# Tuning a nanobody against Helicoverpa galectin

The target is galectin from Helicoverpa: MAAIDNTMKLLIKFPDGVYNGIKITVKGNIPSNAVRFAINLLCGSSTIEPEDIAFHLCPRFKEGRVVRNSRSHKEFKDEESAGGNPLSPGSSVEIEIECTDSAFKVKLNGSSFCEFKHRLPFDRITHLDVDGDLKLSHISF

The starting nanobody is: QVQLVESGGGLVQAGGSLRLSCAASGFTHPILIEAWYRQAPGKEREWVAAIFVGDGSTKYADSVKGRFTISRDNAKNTVYLQMNSLKPEDTAVYYCYVVSNRQYWGQGTQVTVSA

This is the structural model for those sequences.
């Protein structure tokens, strides 16, 4: 029981996969003591080996930044973290990730925040994972 | 304790209709997604339809678009699958699927469509 609460990991299959034009919306409340949470677009569902991550989006409140990265061959690659962190512990959040042919476009609370150029083919993405310090209230895609 | 109770399956002739129900109880976290999956013998479980509880939007697999309708009764905390114009190819065990603090699956209900 405690392990589920500690990870807060959801492993939600994209039934139609990820395609040009899909918009993934995640809403929730950030706990007042939040350290970090992550949204991961995964290329698989293994619980034994680290899957490739086409897009890792990770607000880090203690560091004041939102990390964007990919994971391939079991290693996270070059971080992109420009733009600070407009999110605050204790606040609500709406995150929109739109997949285009060239990039993931991210909006935070309705405002454009960043673009992350594709490093892995987006048609390899199979699952959405949300983990860490976010109390989810809404997911759609 | 979380419980998902499916009902409404059975035997029906091609062209007929069935309505599946999945009553959800015992949830202490918001329900985010409700869906139906199905699995025919010897085949992988496949997605059929989903409803995103927060905004009520729905999605359907191409094979069922126009024939099946997913809906939700918030007061009863129950999700439905209305299946019309049934075909023998729709024969499968249908599973209720709910995402909340984690994923939950029902035990399944058999749908058999005879020619």
């Amino acid at each position: 029981m405690a392990a589920i609460d500690n990870t807060m990991k959801l492993l939600i299959k994209f039934p139609d996969g990820v395609y040009n034009g899909i918009k993934i919306t995640v809403k929730g409340n950030i706990p007042s003591n939040a350290v970090r949470f992550a949204i991961n677009l995964l290329c698989g569902s293994s619980t034994i080996e680290p899957e490739d991550i086409a897009f890792h989006l990770c607000p880090r409140f203690k560091e004041g930044r939102v990390v964007r990265n990919s994971r391939s061959h079991k290693e996270f690659k070059d971080e992109e973290s420009a733009g600070g962190n407009p999110l605050s512990p204790g606040s609500s959040v709406e995150i929109e990730i739109e997949c285009t042919d060239s990039a993931f476009k991210v909006k935070l609370n309705g405002s454009s925040f960043c673009e992350f150029k594709h490093r892995l083919p987006f048609d390899r993405i199979t699952h959405l994972d949300v983990d860490g310090d976010l109390k989810l209230s809404h997911i759609s895609f | 304790q979380v419980q998902l109770v499916e009902s409404g399956g059975g035997l029906v002739q091609a062209g007929g209709s069935l309505r599946l129900s999945c009553a959800a109880s015992g949830f202490t976290h918001p329900i985010l997604i409700e869906a139906w999956y199905r699995q025919a013998p010897g085949k992988e479980r496949e997605w059929v339809a989903a409803i995103f509880v927060g905004d009520g939007s729905t999605k359907y697999a191409d094979s069922v678009k126009g024939r099946f309708t997913i809906s939700r009764d918030n007061a009863k905390n129950t999700v439905y699958l209305q299946m019309n114009s049934l075909k023998p190819e729709d024969t499968a065990v249908y599973y209720c699927y709910v995402v909340s603090n984690r994923q939950y699956w029902g035990q399944g209900t058999q749908v058999t469509v005879s020619a």

All structures and shifts in binding described here are computed predictions, with no measurement to confirm them.

## V99->T/S100->R

Is it true that V99->T/S100->R would leave binding unaffected? No, predicted binding drops sharply.

In the binder's CDR3 loop, V99 rests against target L10 and I12, while S100 only grazes that leucine. The variant has no reliable modelled placement. Polar threonine and bulky, charged arginine may suit this greasy patch poorly, though their effects cannot be separated.

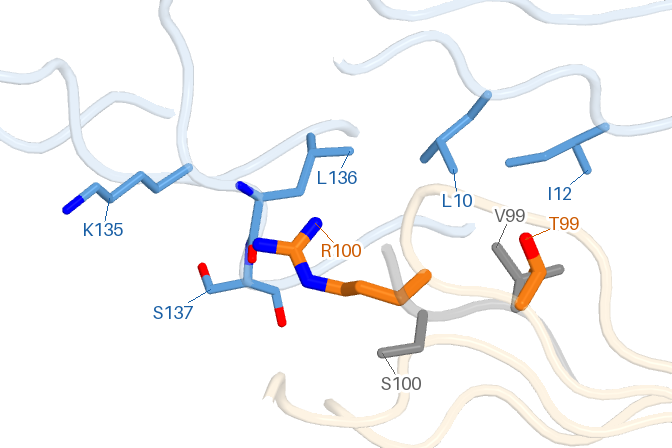
V99->T/S100->R is overlaid on the earlier pose, with old side chains gray, new ones orange, and target residues, including L10 and I12, blue. Throughout, dashed lines are the polar contacts of just the one model drawn; only those that persist from model to model count as bonds in the text.

## I33->Y/V99->G

Does the I33->Y/V99->G variant hold the target more tightly? Seemingly not; its predicted grip loosens greatly.

Binder I33, in CDR1, touches target I12 and F141, and binder V99 also leans on I12. No dependable pose emerges afterward. Tyrosine might crowd this hydrophobic spot, while glycine removes a side chain and could make CDR3 floppier.

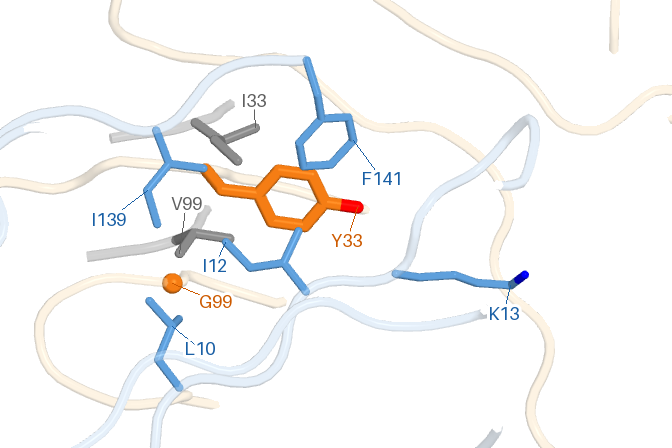
I33->Y/V99->G is shown with target L10, I12 and F141.

## K59->N/Y97->F/N101->D

Would K59->N/Y97->F/N101->D make the binder better? Probably not; it looks far worse in the prediction.

Binder K59, in CDR2, lies against target F141 and hydrogen-bonds to its backbone, whereas binder Y97 and N101 only skim the target. The new contacts are uncertain, but asparagine may be too short to match lysine's reach.

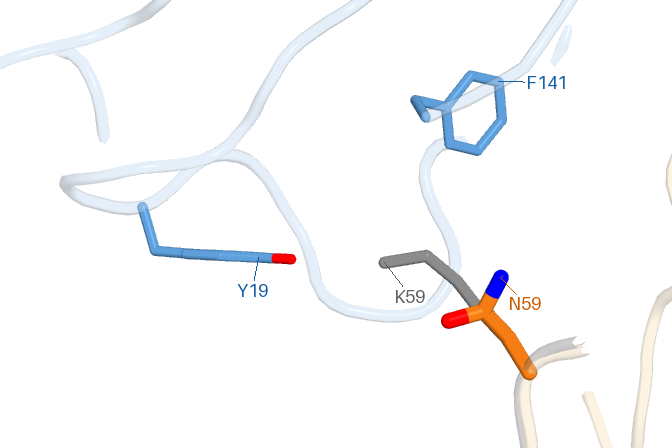
K59->N is overlaid on the earlier pose beside target Y19 and F141.

## F52->Q/Y97->W

In what direction, if any, would F52->Q/Y97->W move binding? Steeply downward, by the prediction.

The ring of binder F52, in CDR2, sits against target S140 and F141. Glutamine gives up that aromatic surface, and tryptophan adds bulk at binder position 97. Either could be why the variant finds no convincing fit.

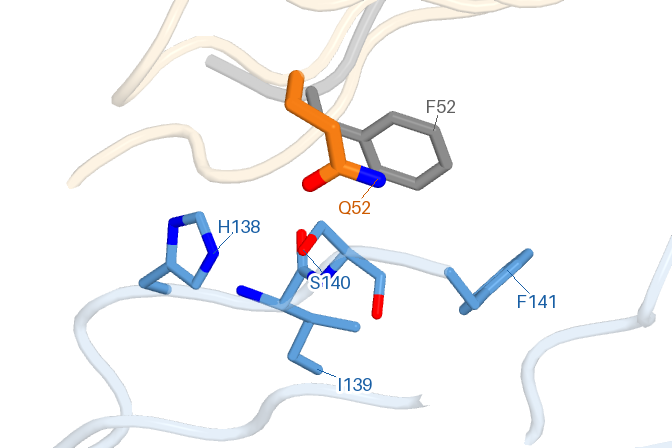
F52->Q is overlaid on the earlier pose along target H138 to F141.

## L32->N/F52->I/Y97->V

Would binding be untouched by L32->N/F52->I/Y97->V? No, it is expected to fall a long way.

Binder L32, in CDR1, nestles along the target strand from L136 to I139. Asparagine makes that position polar, while the other changes remove aromatic rings. Lost hydrophobic packing is a plausible cause, although there is no trustworthy pose to check.

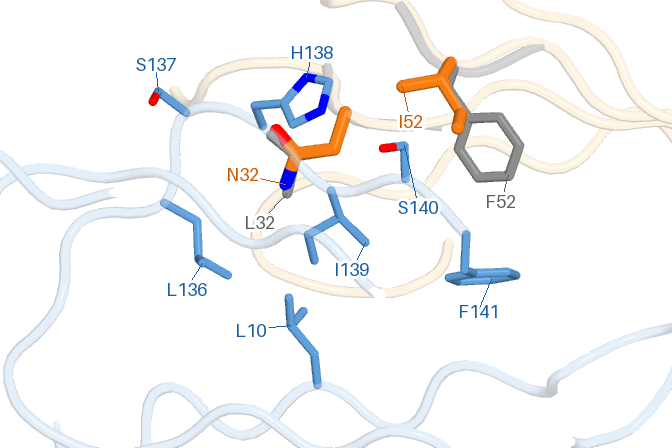
L32->N/F52->I is overlaid on the earlier pose along target L136 to F141.

## L32->Y/G54->F/D55->N

Does L32->Y/G54->F/D55->N tighten the binder's hold? Apparently not; the computed hold is much weaker.

Binder L32 and D55 both touch target H138, which binder G54 just brushes. Large rings at positions 32 and 54 may overcrowd this area, and losing glycine could strain CDR2. Where the variant would sit is unclear.

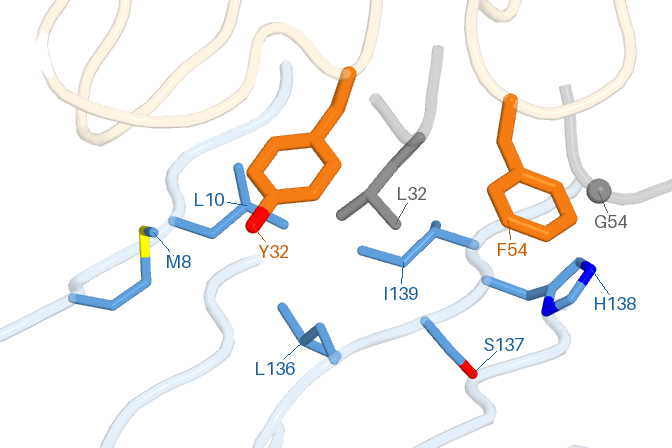
L32->Y/G54->F appears with target L136 to I139.

## I33->F/F52->M/D55->T

Would I33->F/F52->M/D55->T improve the binder? Probably not; predicted binding is far poorer.

Binder I33 and F52 both meet target F141. Their replacements remain hydrophobic, yet no settled complex emerges. Shape may matter as much as greasiness here, though threonine could also disturb the contact between binder position 55 and target H138.

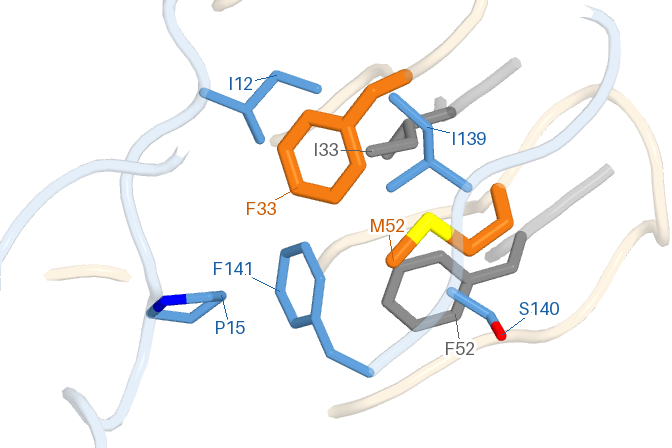
I33->F/F52->M is drawn with target I12, S140 and F141.

## S100->H/N101->D

Which way, if either, would S100->H/N101->D move binding? Far downward in the prediction, so the starting design remains the current lead.

Binder S100 and N101 make only glancing contact with target L10, and the variant cannot be placed reliably. The contacts do not explain so large a loss.

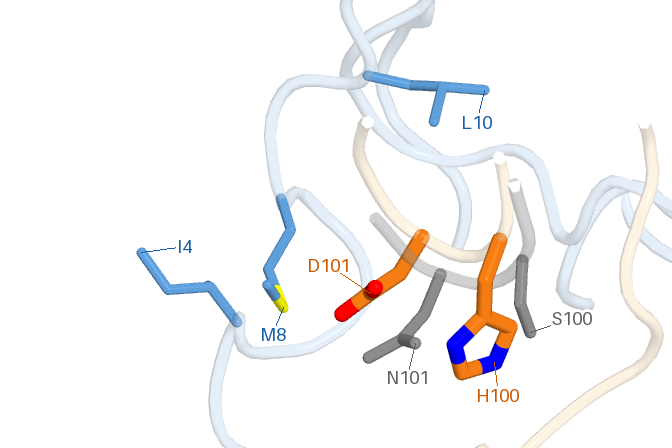
S100->H/N101->D is shown with target I4, M8 and L10.

## H29->E/N101->Q

Is it true that H29->E/N101->Q would leave binding as it is? No, predicted binding rises, and this variant becomes the current lead.

In CDR1, binder H29 has no lasting contact, but E29 forms a salt bridge with target K135. Binder Q101, longer than asparagine, lies against target K135 and L136 and hydrogen-bonds to the L136 backbone. Charge pairing and extra reach may both help.

The binder also shifts: its Y97 gains a hydrogen bond to the target L11 backbone, while its D55 and K59 lose their packing against target H138 and F141, respectively.

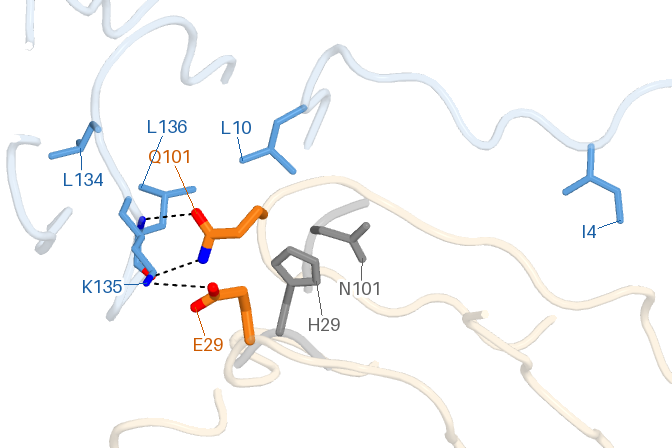
H29->E/N101->Q appears with target L10, K135 and L136.

## F52->H/Y97->H/Y104->D

Does the F52->H/Y97->H/Y104->D variant cling more tightly than the current lead? Seemingly not; its modelled grip is far looser.

Binder H52 still meets target S140 and F141, though with a more polar ring. In CDR3, H97 loses tyrosine's hydrogen bond to target L11, and D104 gives up a faint touch on target N6. As the pose moves, binder L32 gains contact with target H138, and binder Q103 trades packing on target L11 for a bond to its backbone. These gains may be too small to offset the aromatic surface lost.

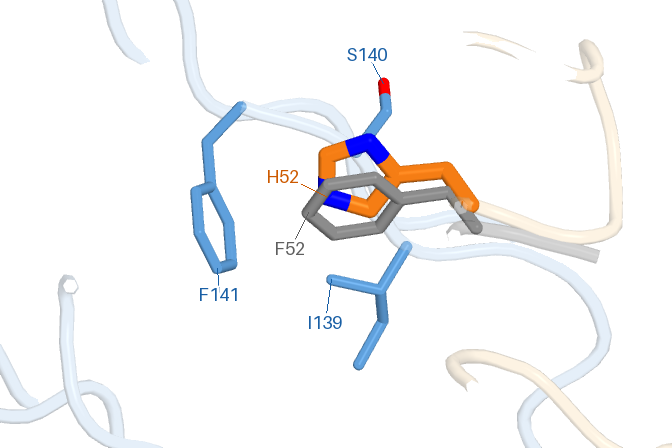
F52->H is drawn with target I139, S140 and F141.

## D55->K/Y97->N/Q101->W

Would D55->K/Y97->N/Q101->W make a better binder? Probably, yes; predicted binding improves, and these changes join E29 in the current lead.

Binder K55 settles against target S140, which aspartate hardly reaches. Binder W101 keeps glutamine's contacts with target K135 and L136, including the backbone hydrogen bond, and its broad ring may cover them better. Binder N97 loses the bond to target L11.

Elsewhere, binder Q103 exchanges packing for a backbone bond at target L11, and binder K59 regains its packing against target F141. Binder E29 loses its salt bridge, suggesting that this pairing is dispensable.

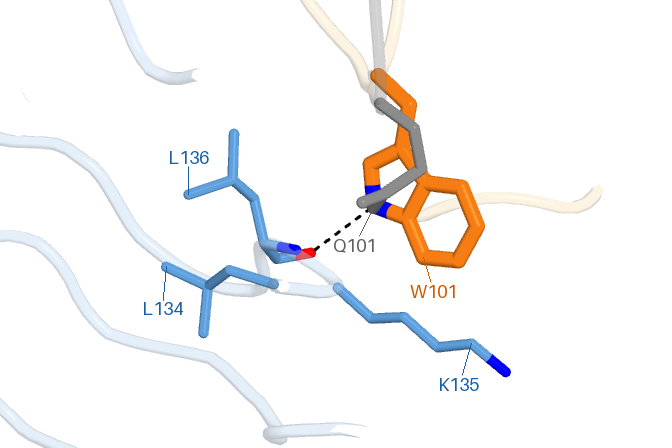
Q101->W is shown with target L134, K135 and L136.

## P30->F/R102->G/Y104->F

In what direction, if any, would P30->F/R102->G/Y104->F push binding? Strongly downward, as computed.

In the current lead, binder P30 rests on target S137, binder R102 hydrogen-bonds to target N6, and binder Y104 leans on target I4. The variant yields no credible pose. Glycine cannot supply arginine's side-chain bonding, and replacing rigid proline may reshape CDR1.

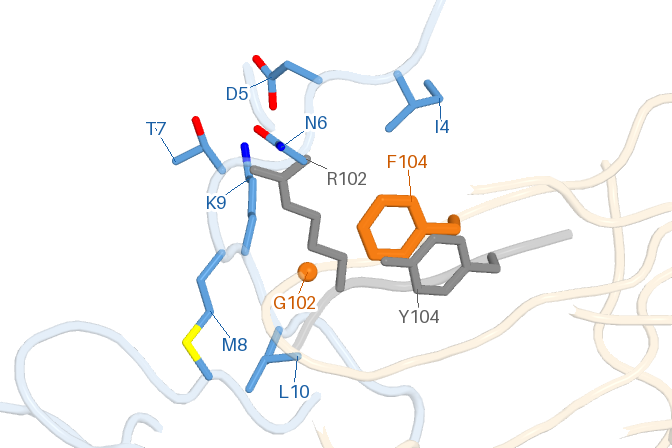
R102->G/Y104->F appears with target I4 to L10.

## V53->P/N97->Y/V99->A

Would V53->P/N97->Y/V99->A leave binding unaffected? No, it is predicted to rise, and all three changes enter the current lead.

Neither valine nor proline at binder position 53 steadily touches the target. The restored binder Y97 only grazes target I12, as does binder A99, where valine packed against it.

The benefit may instead come from a shift in pose: binder I33 moves from target I139 to F141, binder K59 gains a hydrogen bond to target Y19, and binder W101 reaches target M8. A stiffer CDR2 or the smaller alanine might allow this, but the round isolates neither.

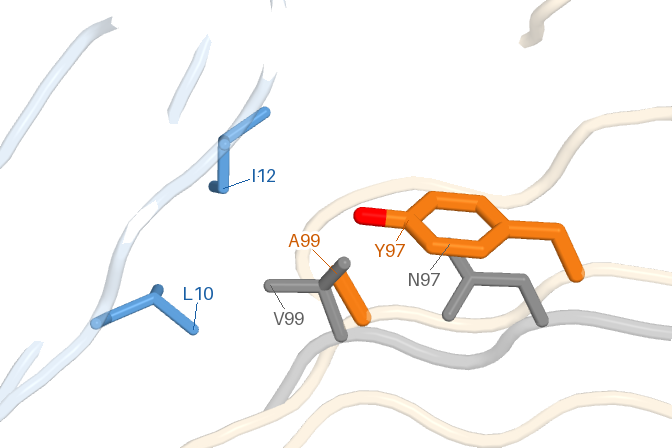
N97->Y/V99->A is drawn with target L10 and I12.

## G54->H/K55->N/K59->V

Does G54->H/K55->N/K59->V give a firmer grip? Seemingly not; the predicted grip weakens drastically.

Binder K59 now forms a salt bridge with target D16, hydrogen-bonds to target Y19 and the F141 backbone, and lies against F141. Valine's side chain can make none of those polar links, a likely reason the variant lacks a clear pose. The binder's changes at 54 and 55, beside target H138 and S140, may contribute.

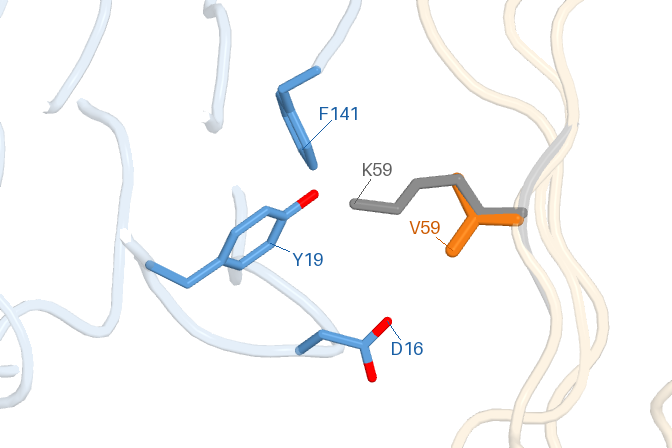
K59->V is shown with target D16, Y19 and F141.

## L32->I/I33->L/Q103->R

Would L32->I/I33->L/Q103->R make the binder better? Probably not; its computed binding looks much worse.

Swapping leucine and isoleucine moves the side-chain branches where the binder meets target L136 to I139, I12 and F141. Arginine adds length and charge where binder Q103 touches target L10 and bonds to the L11 backbone. With no reliable pose, a spoiled close fit is only an inference.

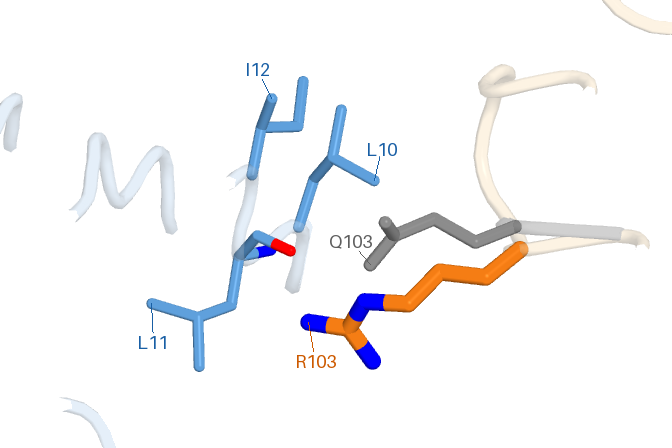
Q103->R is overlaid on the earlier pose beside target L10, L11 and I12.

## What this galectin wants from a binder

The best design carries H29->E/V53->P/D55->K/V99->A/N101->W and is predicted to bind far better than the start: QVQLVESGGGLVQAGGSLRLSCAASGFTEPILIEAWYRQAPGKEREWVAAIFPGKGSTKYADSVKGRFTISRDNAKNTVYLQMNSLKPEDTAVYYCYVASWRQYWGQGTQVTVSA

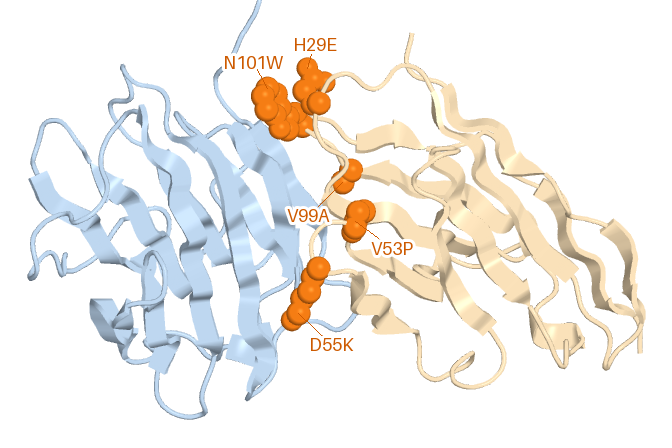
The final complex shows the target in pale blue and the binder in pale orange, with side chains that differ from the start as orange spheres.

The predictions favor hydrophobic binder residues over the target's strands: L32 along target L136 to I139, I33 against target I12 and F141, and aromatic F52 against target S140 and F141. Around them, binder P30 meets target S137, binder K55 meets target S140, and the binder's framework W47 covers target P15 and D16.

They also favor long side chains that combine packing with hydrogen bonding: binder K59 at target D16, Y19 and F141; binder W101 at target M8, K135 and the L136 backbone; and binder Q103 at target L10 and the L11 backbone. Binder position 97 seems less demanding, and alanine suffices at 99.

The predictions argue against replacing binder L32, I33 or F52, even with similar residues, shortening K59, or putting aspartate at 101. Every such variant fares far worse, but each carries other changes too, so these warnings rest on recurring patterns rather than isolated effects.